User: What is the target, and where does the binder sit on it?

Target: PDGRPDVIAIGSSTGGPQALFEVLGHLRGATQPILITQHMPATFTTILADHITRQCGIQCAEAKDGEPIVGGRAYVAPGDFHFLVVNRNGVPTVQLTKDAPENFCRPAVDPMLRSIVRQWGRRVLSVILTGMGHDGQKGCESVVQAGGVVIGQDEATSVVWGMPGAVATAGLCSAILPLKEIG

Starting binder: MTREEKEREMERQLENLRSFLEEMKEQGDEESMRDVKERLIDYVRRHVPDLAPKYEEIIREIYEEIKNR

The two are predicted to dock like this:
Amino acid sequence: PDGRPDVIAIGSSTGGPQALFEVLGHLRGATQPILITQHMPATFTTILADHITRQCGIQCAEAKDGEPIVGGRAYVAPGDFHFLVVNRNGVPTVQLTKDAPENFCRPAVDPMLRSIVRQWGRRVLSVILTGMGHDGQKGCESVVQAGGVVIGQDEATSVVWGMPGAVATAGLCSAILPLKEIG
Amino acid sequence: MTREEKEREMERQLENLRSFLEEMKEQGDEESMRDVKERLIDYVRRHVPDLAPKYEEIIREIYEEIKNR
């Protein structure tokens, strides 16, 4: 069987903030870095990170370009940037770009997941929560192809079962769970 | 962005506003509720000015609804 993941990636959109607070509250104490793309404008991603820190007990901030990614922390993609992971001298490191939107979004989940798979291979846990559209599906294909795990939020607890529905329907999920059981 | 794309984006952000406000109301955090409302209004004015009067009104209505629960 697979070992524990080295990184946790979370993607969300419509209805995502409440879903994130629920999931991250259950991840207090996780040793892995947690990398988050929520489809939100720049002014809101700061508030999201601050609220996660206060409410969920996980040190969280917007990802800063060039900073190392370390365990025990959560990183939120800043609005209007793609959040990528690159390897700099053996250290997983944040790279923020203003490359074209993907799936009409910047940040988008797909480019974040592609970069995570390049860095961590099969030791990736991806969680796709409520949101409109299908962002994250292609990235989750890469996660599964590399041997990683995808968990999707179930329809009953999703505000919009678009993003998790896309990964579920594509057969990518190891589990499809009610929101309160994720984490 | 086309007008349709702007409206779709605004509908997404209105639902995200509602999500934030409901959580902050549950925790009694009125300062954060005002902050997130004002920031979304500022966003609309800067990035979707042609739709700003419509969406500012909707944002304030959502805020008042949740605040007064």
């Amino acid at each position: 069987p697979d070992g524990r993941p080295d990184v946790i990636a979370i993607g969300s959109s419509t209805g995502g903030p409440q879903a994130l607070f629920e999931v991250l509250g259950h991840l207090r104490g996780a040793t892995q870095p947690i990398l988050i793309t929520q489809h939100m404008p720049a002014t809101f991603t700061t508030i999201l990170a601050d609220h996660i820190t206060r409410q969920c007990g996980i040190q969280c901030a917007e990802a800063k370009d060039g900073e190392p990614i370390v365990g025990g922390r959560a990183y939120v993609a800043p609005g209007d940037f793609h959040f990528l992971v690159v390897n700099r001298n053996g250290v997983p490191t944040v790279q923020l770009t203003k490359d074209a939107p993907e799936n009409f979004c910047r940040p988008a989940v797909d480019p974040m997941l592609r970069s995570i798979v390049r860095q961590w291979g099969r030791r990736v846990l991806s969680v796709i929560l409520t949101g409109m559209g299908h962002d994250g599906q292609k990235g989750c294909e890469s996660v599964v192809q590399a041997g990683g795990v995808v968990i999707g939020q179930d329809e009953a607890t999703s505000v919009v079962w678009g993003m998790p529905g896309a990964v579920a329907t594509a057969g990518l999920c190891s589990a499809i769970l009610p929101l309160k059981e994720i984490g | 962005m086309t007008r349709e794309e702007k409206e779709r984006e605004m509908e997404r952000q209105l639902e995200n506003l509602r999500s934030f406000l409901e959580e902050m109301k549950e925790q009694g955090d009125e300062e954060s509720m005002r902050d997130v409302k004002e920031r979304l209004i500022d966003y609309v004015r800067r990035h979707v000015p042609d739709l700003a009067p419509k969406y500012e009104e909707i944002i304030r209505e959502i805020y008042e609804e949740i605040k007064n629960r």

Model: The target is the CheB-type methylesterase domain of a protein-glutamate methylesterase/protein-glutamine glutaminase from Rhodospirillum centenum. The site joins a loop bearing Met40, Pro41, Thr43 and Phe44 to a helical stretch bearing Ile47, Leu48, His51, Arg54 and Gln55, with Gln18 and Phe21 nearby. The 69-residue minibinder meets it mainly through its first two helices.

All structures and outcomes here come from computational prediction, with nothing measured. Each step makes replacements in the parent, the best design so far.

User: What happens with Phe20Ile and Arg39His together?

Model: Binder Phe20, in the first helix, nestles among target Pro17, Phe21, Met40, Phe44, Ile47 and Leu48. Arg39, in the second, touches target Thr43, Phe44 and Ile47 and hydrogen-bonds to the Thr43 backbone. The variant ranks lower, so the parent stays. No reliable placement emerges, and either replacement could be responsible.

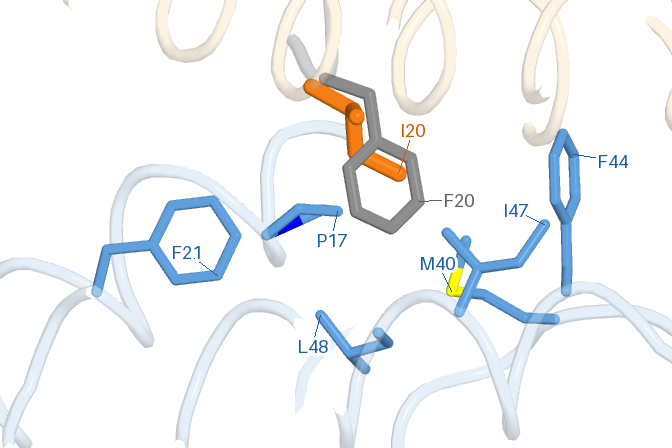
Phe20Ile, with the old side chain gray, the new one orange and target residues, including Met40, Phe44 and Ile47, blue. Throughout, dashed lines are the polar contacts of just the one model drawn; the discussion ignores those that don't recur across predictions.

User: And Glu5Asp with Phe20Asn?

Model: Binder Glu5, early in the first helix, only grazes target Phe104, while Phe20 occupies that hydrophobic patch. Predicted binding is far weaker, and both replacements are dropped. The binder's position is uncertain. A small polar amide among nonpolar groups is the likelier cause, though this step does not isolate it.

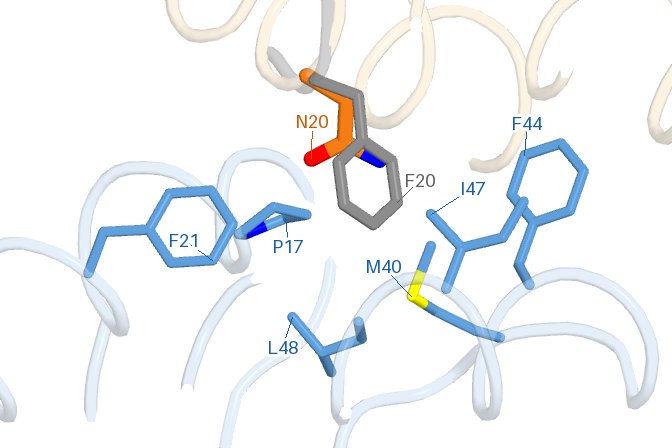
Phe20Asn laid onto the parent's pose, near target Met40, Phe44 and Leu48.

User: What does Arg12Trp do?

Model: Arg12, in the binder's first helix, hydrogen-bonds to target Ser13 and rests against Thr14. By the model, this design is more likely to bind, and it becomes the parent. Trp12 lies on target Met40 and Pro41, whose nonpolar surfaces probably suit its broad ring. Neighbours adjust too: binder Gln13 and Asn16 give up backbone hydrogen bonds to target His39 and Gly15, respectively. Gln13 now bonds to target Thr43, and Asn16 meets Pro41 and Phe44.

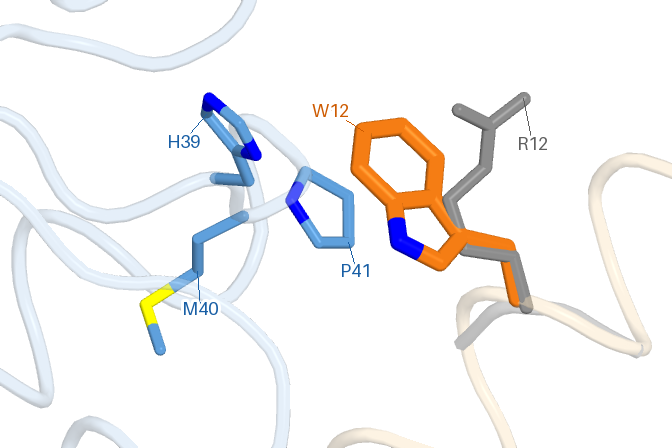
Arg12Trp by target His39, Met40 and Pro41, with the old binder laid onto the new pose.

User: How about Met24Phe with Leu40Ser?

Model: Binder Met24, in the first helix, touches target His51, and Leu40, in the second, touches target Phe44. The pair ranks far higher and is carried forward. Phe24 reaches target Ile47 as well as His51, Ser40 merely brushes Thr43 and Phe44, and binder Leu17 gains contact with Phe44. The ring may cover the target helix better, or the small serine may let the binder settle differently; neither can take the credit alone.

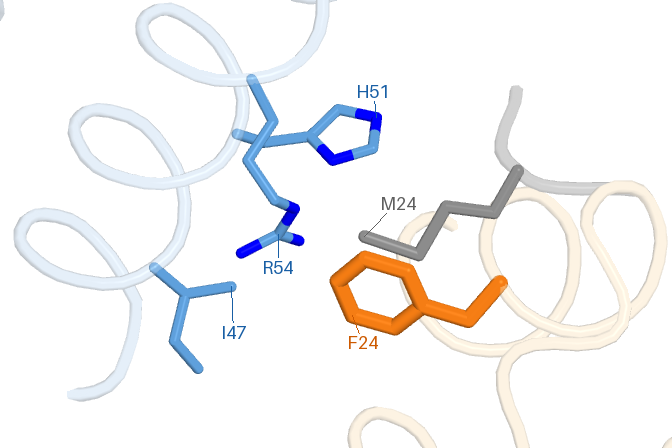
Met24Phe beside target Ile47, His51 and Arg54.

User: What comes of Phe20Tyr plus Ser40Asn?

Model: Binder Phe20 now sits against target Met40, Phe44, Ile47 and Leu48, while Ser40 skims Thr43 and Phe44. The model makes this variant far less likely to bind, so the parent stands. There is no dependable pose to inspect. Burying tyrosine's hydroxyl could be costly, but the asparagine may contribute.

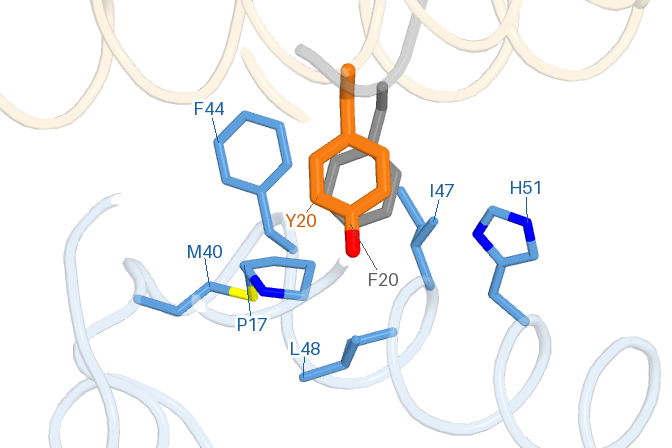
Phe20Tyr among target Met40, Phe44, Ile47 and Leu48.

User: What about Gln13Tyr?

Model: In the binder's first helix, Gln13 touches target Pro41 and hydrogen-bonds to Thr43. The replacement ranks lower and is set aside. Tyrosine keeps those interactions and adds packing against target Thr43 and Phe44, while binder Arg39 loses target Ile47. Perhaps the bulkier side chain disturbs the fit elsewhere.

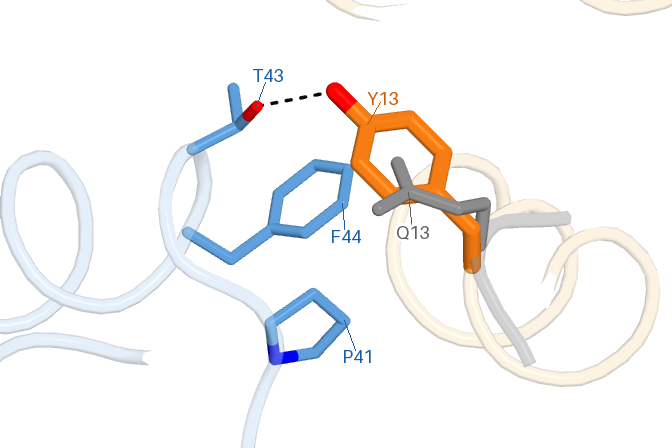
Gln13Tyr near target Pro41, Thr43 and Phe44.

User: How does Trp12Tyr fare?

Model: Binder Trp12 covers target Met40 and Pro41. With tyrosine, the design is predicted to bind far more weakly, so tryptophan stays. Tyr12 touches the same residues and even hydrogen-bonds to the Met40 backbone, but binder Leu17 leaves target Phe44, and binder Glu23 loses its bond to target Gln18. The larger ring may seat the whole helix better.

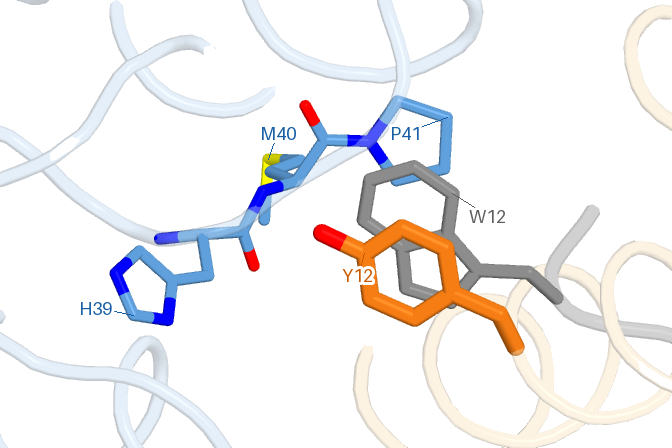
Trp12Tyr against target His39, Met40 and Pro41.

User: And Gln13Ile?

Model: The parent's Gln13 has its contact with target Pro41 and its bond to Thr43. This step ranks far lower and is discarded. Ile13 touches target Pro41 and Phe44, but its side chain cannot hydrogen-bond. Binder Arg39 gains a salt bridge to target Asp50, and binder Tyr43 meets target Thr43, without rescuing the design. Since tyrosine keeps the bond and costs less, both polarity and shape probably matter here.

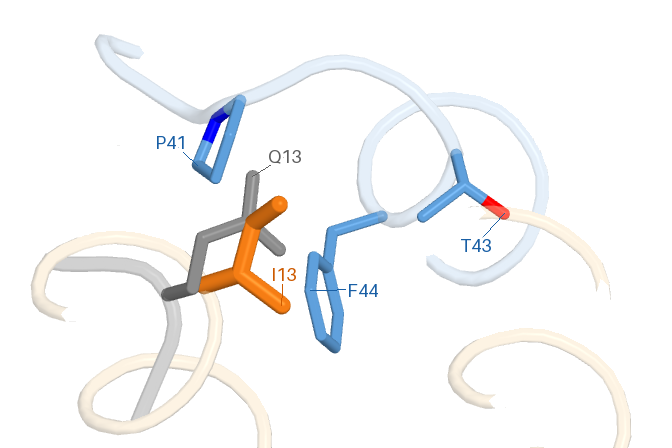
Gln13Ile beside target Pro41, Thr43 and Phe44.

User: What is the effect of Phe20Arg?

Model: Binder Phe20 is surrounded by target Met40, Phe44, Ile47 and Leu48. Binding becomes far less likely, by the model, and the parent is retained. The variant cannot be placed with confidence. This replacement comes alone, so position 20 itself matters, presumably because a charge is poorly accommodated in so oily a patch.

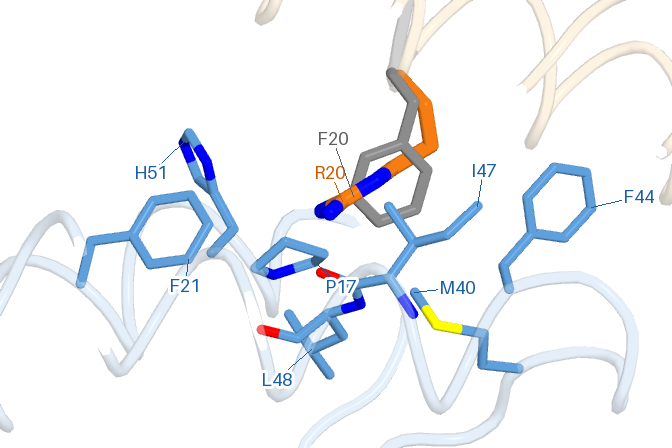
Phe20Arg laid onto the parent's pose, among target Met40, Phe44, Ile47 and Leu48.

User: What does Glu23Gln change?

Model: Glu23, in the binder's first helix, hydrogen-bonds to target Gln18 and His51 and leans on His51. Weaker binding is predicted, so glutamate remains. Gln23 keeps only the bond to His51. A carboxylate accepts hydrogen bonds at either oxygen, which may make it the better bridge between these partners.

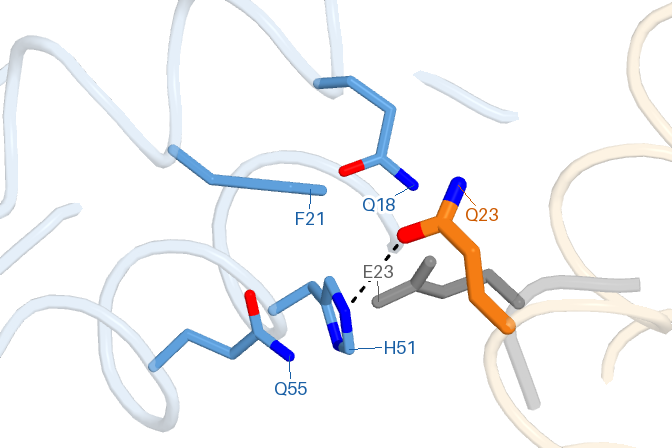
Glu23Gln with target Gln18, Phe21, His51 and Gln55.

User: How about Asn16Ile?

Model: Asn16, in the binder's first helix, lies against target Pro41 and Phe44. The design ranks lower and is not kept. Ile16 touches the same residues, so the contacts leave the decline unexplained.

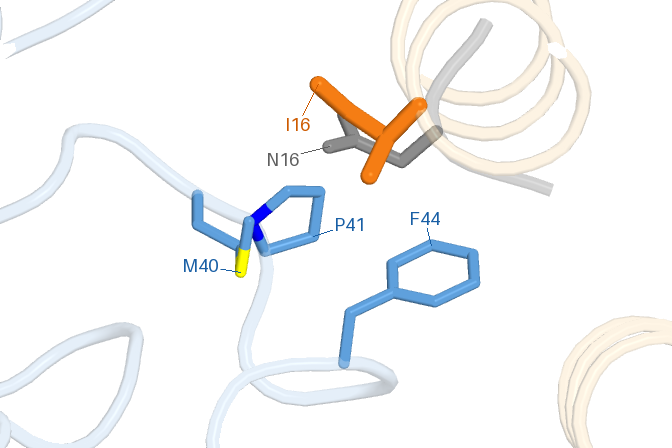
Asn16Ile near target Met40, Pro41 and Phe44.

User: And Asn16Leu?

Model: Again, binder Asn16 starts against target Pro41 and Phe44. This variant is predicted to bind far more weakly, leaving the parent unchanged. Leucine keeps those partners, but binder Gln13 shifts its packing from target Pro41 to Thr43, while binder Phe20 and Glu23 pick up packing on target Pro17 and Gln18, respectively. Both hydrophobic replacements lose ground, suggesting that a compact polar residue fits better despite its nonpolar neighbours.

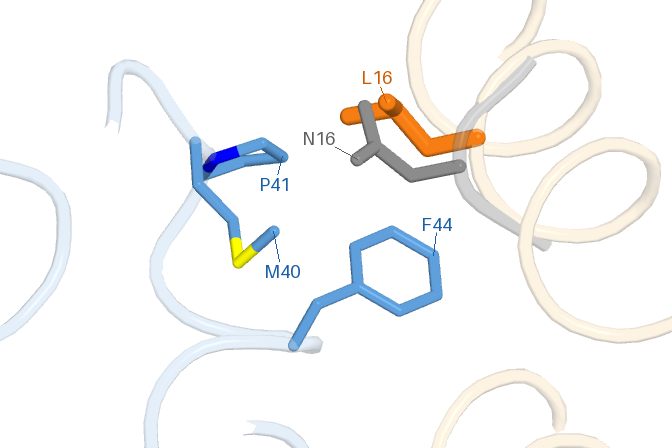
Asn16Leu beside target Met40, Pro41 and Phe44.

User: What happens with Phe24Asn?

Model: Binder Phe24 spans target Ile47 and His51. The replacement ranks far lower, and phenylalanine stays. Asn24 hardly reaches His51. Among other rearrangements, binder Gln13 loses its bond to target Thr43, and binder Val36 parts from target Phe44. A large nonpolar side chain seems useful here, though this does not establish which replacement drove the earlier paired gain.

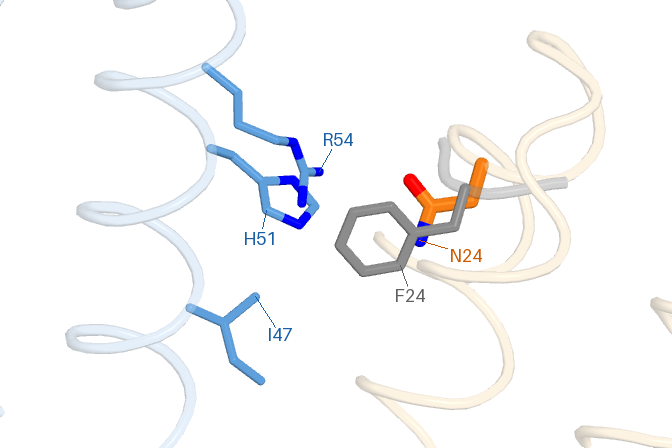
Phe24Asn facing target Ile47, His51 and Arg54.

User: What about Trp12Glu?

Model: Binder Trp12 rests on target Met40 and Pro41. By the model, the variant is far less likely to bind, and it is dropped. The binder shifts: Glu12 meets target Met132, and Asn16 abandons target Pro41 and Phe44 for Gly15 and Pro17. Arginine at position 12 also sits away from Met40 and Pro41, so an aromatic ring probably holds this end of the helix on that loop.

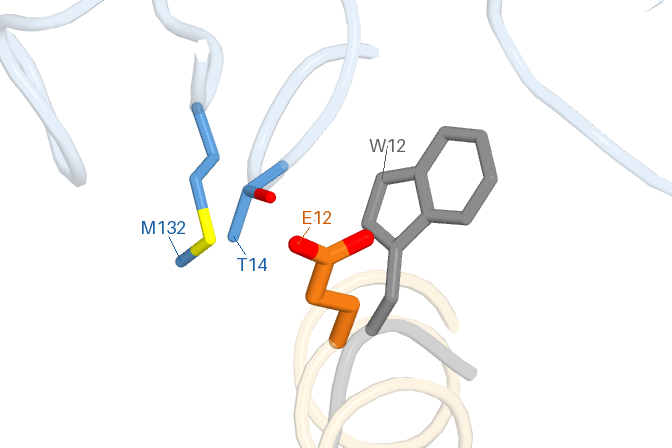
Trp12Glu near target Thr14 and Met132, with the old binder laid onto the new pose.

User: How does Arg39Lys fare?

Model: In the parent, binder Arg39 contacts target Ile47. Tighter binding is predicted, making this the new parent. Lys39 preserves that contact and the positive charge, while binder Gln27 loses a hydrogen bond to target His51. These contacts offer no clear reason for the gain.

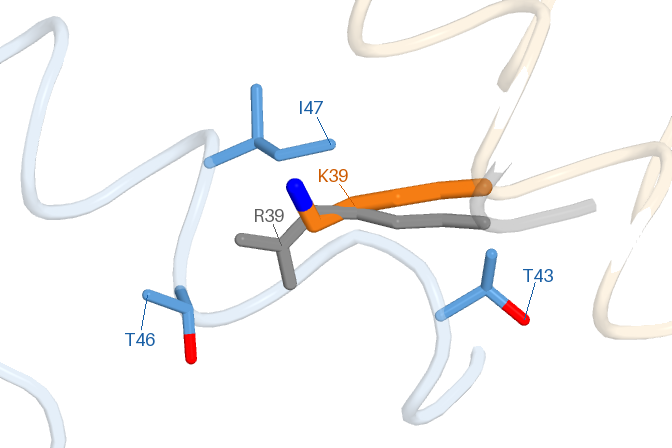
Arg39Lys by target Thr43, Thr46 and Ile47.

User: What does Gln27Lys do?

Model: Gln27, late in the binder's first helix, only brushes target His51 and Gln55. The design ranks higher, and the replacement is kept. Lys27 lies against target Gln55, perhaps because its longer, flexible chain reaches that edge of the site more easily.

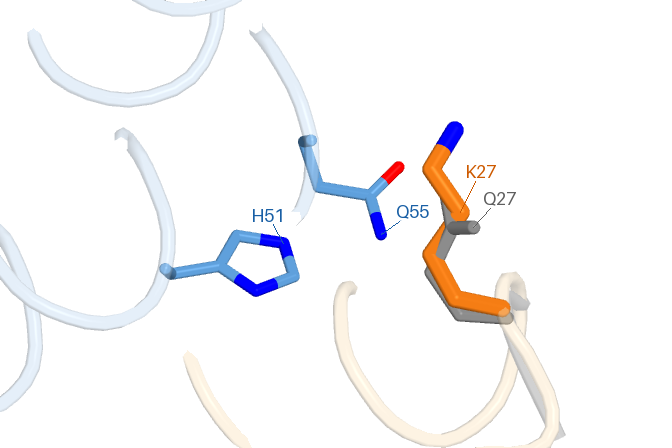
Gln27Lys next to target His51 and Gln55.

User: Which design is best overall?

Model: The one carrying Arg12Trp, Met24Phe, Gln27Lys, Arg39Lys and Leu40Ser. It ranks far higher than the start, and its interface is predicted with confidence.

Final binder: MTREEKEREMEWQLENLRSFLEEFKEKGDEESMRDVKEKSIDYVRRHVPDLAPKYEEIIREIYEEIKNR

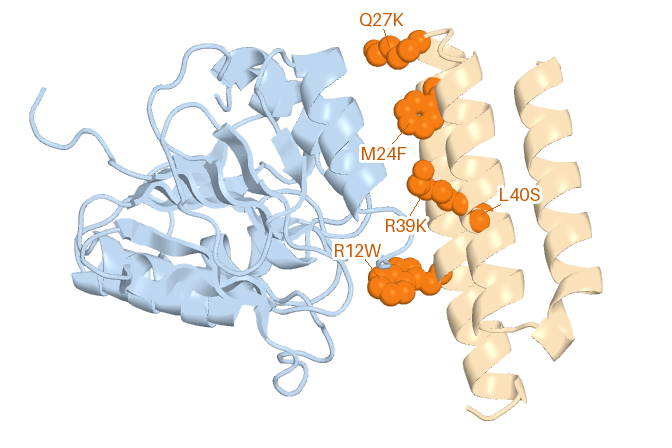
The whole final complex, with the target pale blue, the binder pale orange and side chains that differ from the start as orange spheres.

User: So what does this target want from a binder?

Model: The predictions favor aromatic rings along the binder's first helix: Trp12 on target Met40 and Pro41, Phe20 among target Met40, Phe44, Ile47 and Leu48, and Phe24 over target Ile47 and His51. Between them they favor polar residues: Gln13 bonding to target Thr43, compact Asn16 against target Pro41 and Phe44, and Glu23 bridging target Gln18 and His51.

Lysine is preferred at binder positions 27 and 39. Binder Leu17 and Val36 add hydrophobic contact, and Asp29 forms a salt bridge with target Arg54, though no step varies them. Binder Ser40 is supported only in company with Phe24.

The predictions argue against charge or a smaller ring at binder position 12, tyrosine or isoleucine at 13, branched hydrophobic residues at 16, a neutral amide at 23 and a small polar residue at 24. They also favor leaving Phe20 in place, since every variant that replaces it ranks lower.